The site on UPF0102 protein SAMN04487827_0766, from Prevotellaceae, posed a mixed chemical problem. A binder had to cover a helix carrying aromatic rings beside acidic side chains, while also meeting the hydrophobic residues and polar backbone of a neighboring loop and strand.

Target sequence: MAAHNELGRWGEEVASEFLQHQGYEILERDWKSGHHDLDIIATKGDTLVFVEVKTRRNRLYGAPEEAIDYKKRLALQSAINHYVKSHCAYANVRFDVISIVGMIGNNMPEIDHIMDVTLI

Starting nanobody: QLQLVESGGGLVQPGGSLRLSCEASGFIDNIIAMGWYRQAPGKQRELVAFILSSGKTDYADSVKGRFTISRDNAKNTVYLQMNSLRPEDTAIYYCAAGKVEGSTLETYWGKGTPVTVSS

Co-folded model of the target and the binder:
């Protein structure tokens, strides 16, 4: 339990640093909307970007964004809608996934930023 | 190209101290993480200490309280202060850097610097 929570927290920290070095401005981390959380909310230019961070020990078959189950996708969409209603200054909205594999192990983590992922 | 050069390794008595240095040169932009890994003969390489560009650090449980990672941004150098050394700390110590390249993180490795803690 504790090791899993630490891995997730480190993954989000690494993802935040990764985004900033790609030119994103971080607006929020761990933004709460009732029972829904958004890992990272950022901007790049006129685009508001919501980022889900997926941290794993091992590489899996299939695209990492496909591992987000239907209930989670609905929760994310609801939270995104809530934020957008409260912050309606952006021309474009986008949902991304950052996949981090092998965090804290034999090697530096593998990071893949998957842009413009369809939720629903 | 990004190059990582380690120094400071050597032979030391149990209970002694060493300070490792890793200087990054070349294309050093977009390094978001640097760290120290070690590999003893016949064992898997393992993380020792890790520092993010934010300054946040983490350590393997086996070295917590004895080793300290730090960074000098002006020199593009990461240090590992190793205190209270034990024979089980004997290994080749490798510097590693994670650099953002496009949509991924690319890992760069130094050649390693050997540390021997004699009993």
């Amino acid at each position: 339990m504790a090791a899993h929570n630490e891995l997730g927290r480190w993954g989000e920290e690494v993802a935040s640093e990764f985004l900033q070095h790609q030119g994103y401005e971080i607006l929020e981390r761990d933004w709460k909307s009732g029972h829904h959380d958004l890992d990272i909310i950022a901007t790049k230019g006129d685009t508001l970007v919501f980022v889900e961070v997926k941290t794993r020990r091992n590489r899996l078959y299939g695209a990492p964004e496909e591992a987000i189950d239907y209930k989670k996708r609905l929760a994310l969409q609801s939270a995104i809608n809530h934020y957008v209603k409260s912050h309606c200054a952006y021309a474009n909205v986008r949902f991304d996934v950052i996949s981090i594999v092998g965090m804290i192990g034999n090697n530096m983590p593998e990071i893949d930023h998957i842009m413009d992922v369809t939720l629903i | 190209q990004l190059q990582l050069v380690e120094s400071g390794g050597g032979l030391v008595q149990p209970g002694g101290s060493l300070r490792l240095s890793c200087e990054a040169s070349g294309f050093i932009d977009n390094i978001i993480a640097m760290g120290w890994y070690r590999q003893a003969p016949g064992k898997q390489r393992e993380l020792v200490a890790f520092i993010l560009s934010s300054g946040k650090t983490d350590y393997a449980d086996s070295v917590k309280g004895r080793f300290t990672i730090s960074r000098d941004n002006a020199k593009n150098t990461v240090y590992l202060q190793m205190n209270s050394l034990r024979p089980e700390d004997t290994a080749i110590y490798y510097c590693a850097a994670g650099k953002v390249e496009g949509s991924t993180l690319e890992t760069y490795w130094g050649k390693g610097t050997p540390v021997t803690v004699s009993s």

None of these binders was made or assayed; structures and outcomes alike were computed. Numbering is sequential along each chain, rather than by an antibody scheme, and all mutations are in the binder.

The first candidate carried F50->M and S54->P in CDR2. F50 had rested against target W10 and M108, and S54 had hydrogen-bonded to target E17. Evaluated for binding, the pair drew an unfavorable prediction. No reliable pose emerged, though proline lacks both serine's hydroxyl and its backbone NH, a plausible cost.

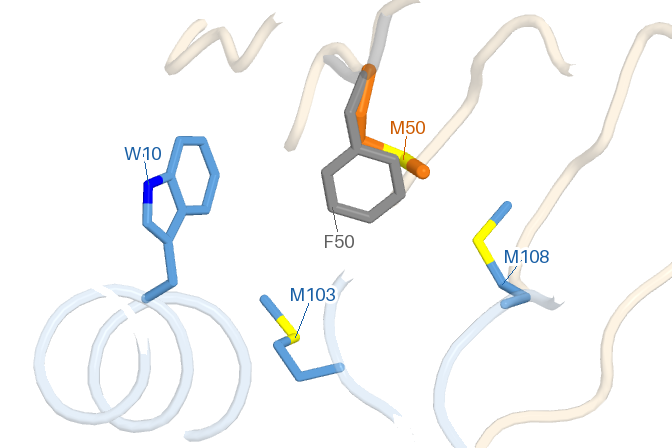
F50->M overlaid on the earlier pose, with the old side chain gray, the new one orange, and target W10, M103 and M108 blue. Here and below, any dashes link polar atoms that lie close in one sampled model; only those that persist from model to model count as bonds in the text.

Next came I32->Q in CDR1 and A96->E in CDR3. I32 had covered target E17, F18 and H21, while A96 grazed target M108. Incorporating both was predicted to reduce affinity. The pose changed: Q32 met target I120, and E96 engaged target Y70 and K71. The original site may have accommodated these polar groups poorly.

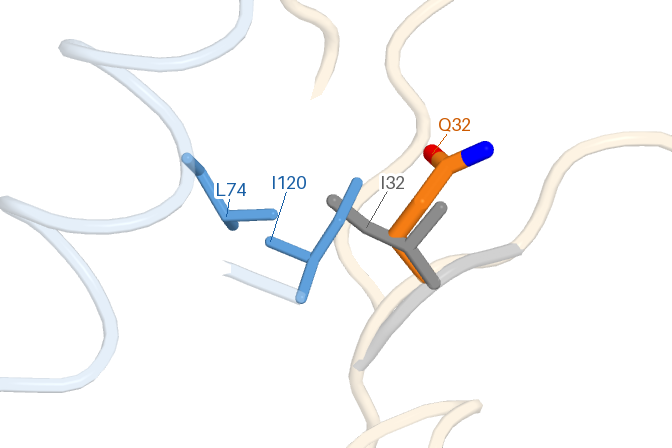
I32->Q near target L74 and I120, with the old binder overlaid on the new pose.

F50->R and S54->D again replaced the ring against target W10 and M108 and the serine bonded to target E17. Predicted call: greatly reduced binding. The binder could not be placed reliably. Burying arginine, or putting a carboxylate beside E17, could explain the loss.

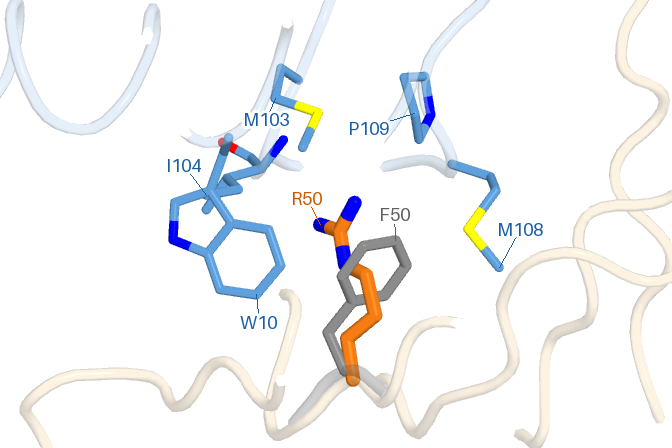
F50->R overlaid on the earlier pose, near target W10, I104 and M108.

Another candidate combined I31->Y, L52->V, S54->R and L105->F. I31 had brushed target H21, L52 lay across target E13, V14 and E17, and S54 bonded to that glutamate. In CDR3, L105 met target I111 through packing and backbone hydrogen bonding. The set made for a much worse predicted binder. With no dependable pose, the cause remained unclear.

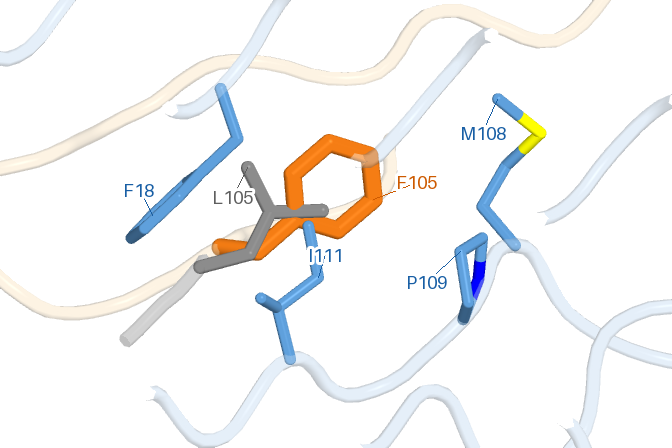
L105->F near target F18, P109 and I111.

I32->G, K56->G, S103->T and L105->I followed. I32 and K56 had leaned on the target helix, while S103 and L105 paired with the backbone of target H113 and I111. Once these were in, expected affinity was far lower. The pose was unresolved; the glycines may have removed packing and loosened the loops.

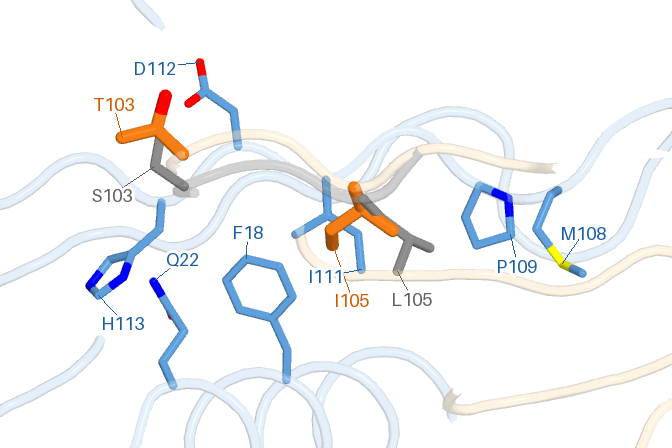
L105->I and S103->T overlaid on the earlier pose, beside target F18, I111 and H113.

A33->S and L105->Y altered residues touching target M108 and I111, respectively. The computed call was strongly unfavorable. No trustworthy pose resulted, but a hydroxyl beside methionine or a bulky ring against the strand might have fitted badly.

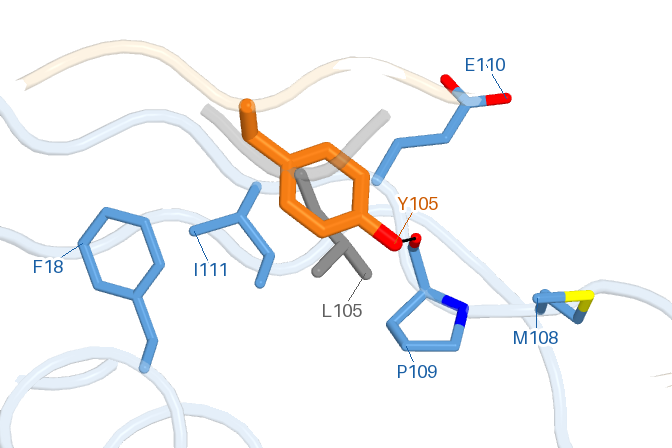
L105->Y near target F18, P109 and I111.

D58->Y and S103->T changed an aspartate hydrogen-bonded to target W10 and the serine paired with target H113. Incorporating them was predicted to boost affinity. Y58 lost the hydrogen bond but stayed against W10, and T103 kept the backbone pairing. An aromatic surface may suit tryptophan better, although neither mutation was isolated. This became the best design so far.

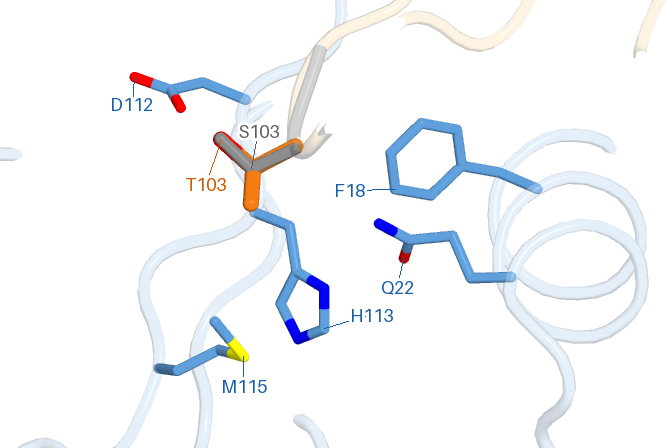
S103->T near target Q22, H113 and M115.

On that background, I31->N and A96->M replaced residues that only brushed target H21 and M108. Predicted call: much weaker binding. No pose was convincing, and those faint contacts did not explain so large a drop.

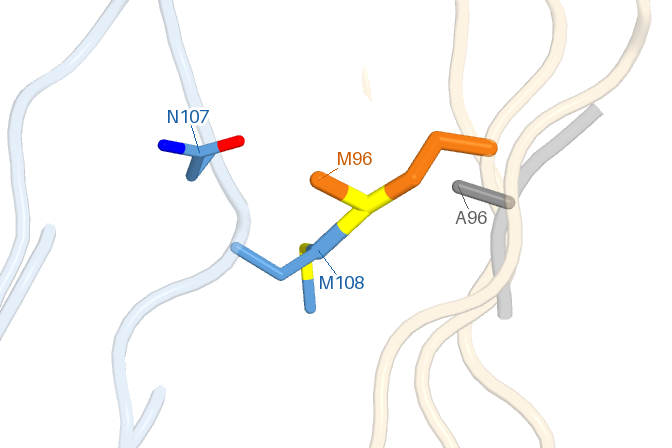
A96->M beside target N107 and M108.

Y58->D removed the ring against target W10, while T104->G trimmed a residue skimming target F18, I111 and D112. The pair made for a worse predicted binder. D58 regained its hydrogen bond, and binder F50 and L52 picked up target P109 and W10. These gains apparently could not offset lost aromatic surface or a more flexible CDR3.

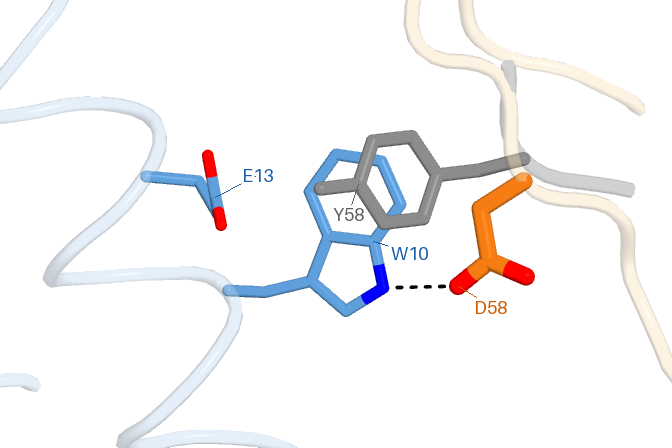
Y58->D beside target W10 and E13.

I32->L and K56->R changed the residue covering target E17, F18 and H21 and the lysine lying against target E13. With both in the sequence, modelled affinity was far higher. L32 kept the same partners, while R56 formed a salt bridge with E13 and reached target W10. Binder N30 gained a hydrogen bond to target H21, and binder L52 and A96 settled against target W10 and M108. Charge pairing and a closer fit probably contributed. Both mutations joined the best design so far.

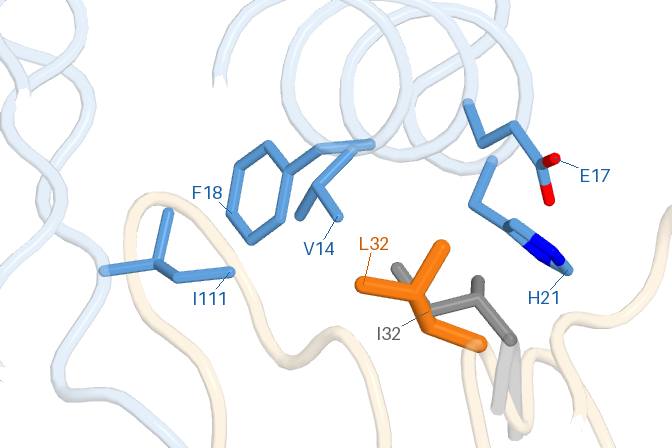
I32->L among target E17, F18 and H21.

R56->M and V100->I replaced that salt-bridging arginine and a CDR3 valine touching target F18 and H21. The predicted effect on binding was strongly unfavorable. Both new residues retained their neighbors, but the salt bridge vanished, binder N30 and L32 lost target H21, and binder T103 lost packing against target H113. Missing charge or added bulk may have unsettled the interface.

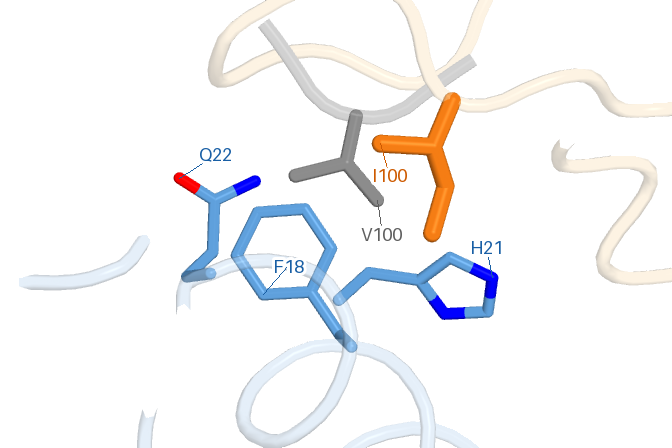
V100->I near target F18, H21 and Q22.

N30->T, M34->Y, L52->Y and S54->Y came together. N30 had bonded to target H21, M34 grazed target M108, L52 spanned target W10, V14 and E17, and S54 bonded to E17. Incorporating them was expected to reduce affinity sharply. Y52 and Y54 hydrogen-bonded to target W10 and E13, but positions 30 and 54 lost their original bonds, and Y34 made no lasting contact. The rings probably crowded the helix, as binder L32 also left target F18.

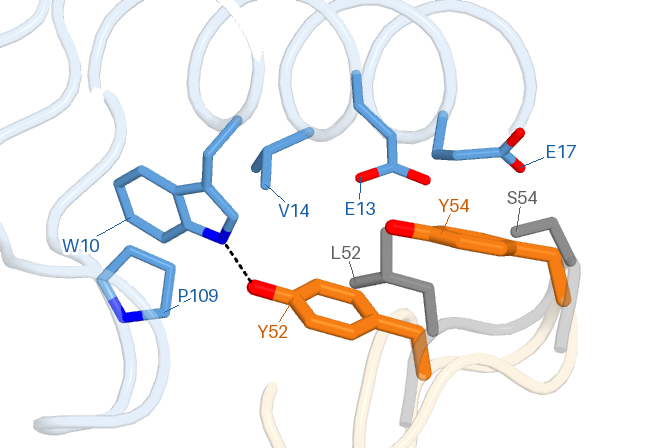
L52->Y and S54->Y along target W10, E13, V14 and E17.

T103->L and L105->Y enlarged the residues paired with target H113 and I111. Predicted call: greatly reduced binding. The pose was uncertain; larger side chains might have pushed the backbones apart.

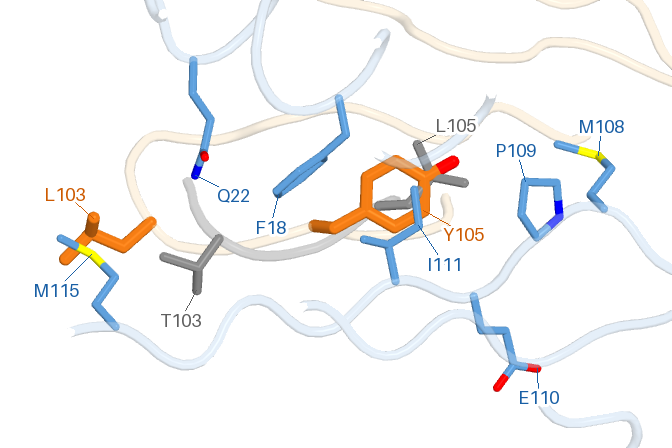
L105->Y and T103->L near target F18, I111 and M115.

The next candidate carried I28->V, D29->S, A33->L and Y58->D. I28 and D29 had no persistent target contacts, A33 touched target M108, and Y58 lay against target W10 and I104. The set made for an essentially unchanged predicted binder and was not kept. L33 added target P109, D58 hydrogen-bonded to W10 but lost I104, and binder R56 neared the like charge of target R9. Gains and losses may have cancelled.

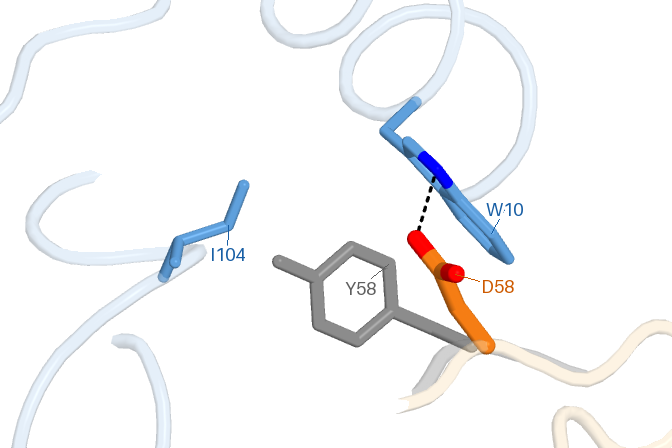
Y58->D beside target W10 and I104.

A33->I, R56->K, A97->V and E101->A followed. A33 had touched target M108, A97 only grazed it, R56 bridged to target E13, and E101 had no stable partner. Once these were in, predicted affinity was higher. I33 stayed against M108, K56 preserved the salt bridge, and V97 and A101 added no partners. Fuller packing around M108 was possible, but the contacts did not explain the gain. This became the best design so far.

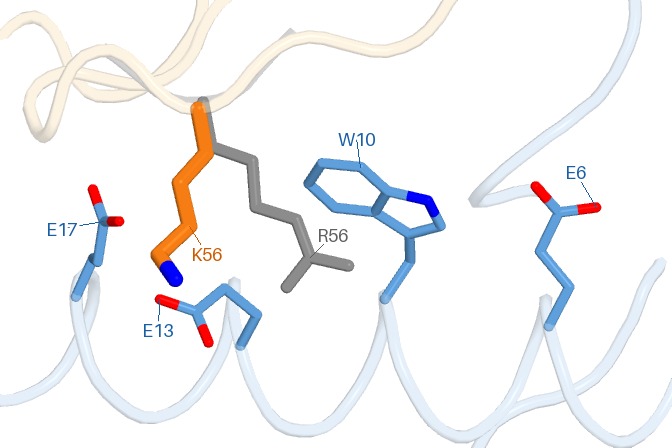
R56->K near target W10, E13 and E17.

L52->D, S54->R, L105->M and T107->V changed CDR2 and CDR3. L52 and S54 had met the target helix around E17, L105 touched target P109 and I111, and T107 touched target M108. The computed call was unfavorable. M105 and V107 kept their contacts, but D52 lost target W10 and V14 and faced E17's negative charge. R54 bridged to E17 while approaching target R29. Repulsion and lost packing likely outweighed the new bridge.

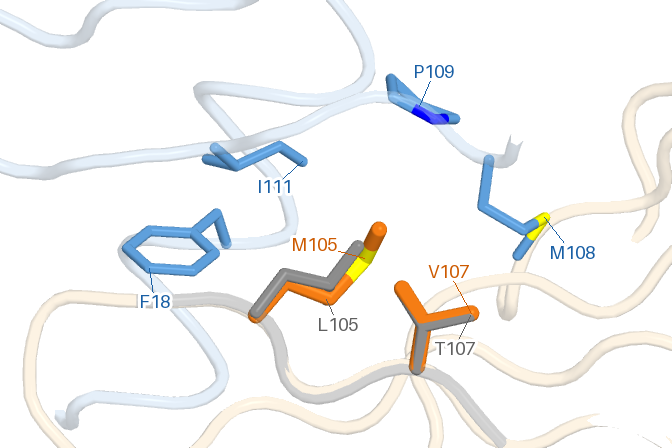
L105->M and T107->V near target M108, P109 and I111.

The overall best carried I32->L, A33->I, D58->Y, A97->V, E101->A and S103->T, with position 56 back at lysine. It was predicted to bind far better than the start, through a confidently modelled interface.

Final sequence: QLQLVESGGGLVQPGGSLRLSCEASGFIDNILIMGWYRQAPGKQRELVAFILSSGKTYYADSVKGRFTISRDNAKNTVYLQMNSLRPEDTAIYYCAVGKVAGTTLETYWGKGTPVTVSS

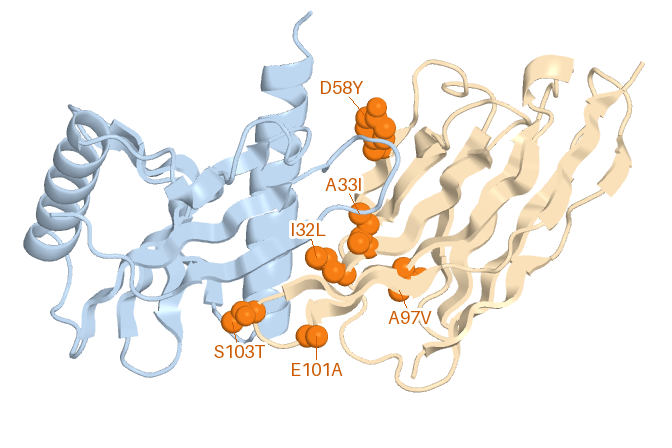
The final complex, with the target pale blue, the binder pale orange, and side chains differing from the start as orange spheres.

Along the target helix, the predictions favored leucines at binder positions 32 and 52, aromatics at 50 and 58 against target W10, serines at 53 and 54 bonding to target E17, and lysine or arginine at 56 opposite target E13. The target loop around M108 was held by a hydrophobic residue at binder position 33 and by framework Y37, R45, L47 and W109, which were never varied. The target strand paired with the backbone of binder T103 and L105. Because mutations came in groups, individual preferences remained inferences, but the predictions argued against charges at binder positions 50, 52 and 96, replacing serine at 54, losing the charge at 56, and aromatic bulk at 105.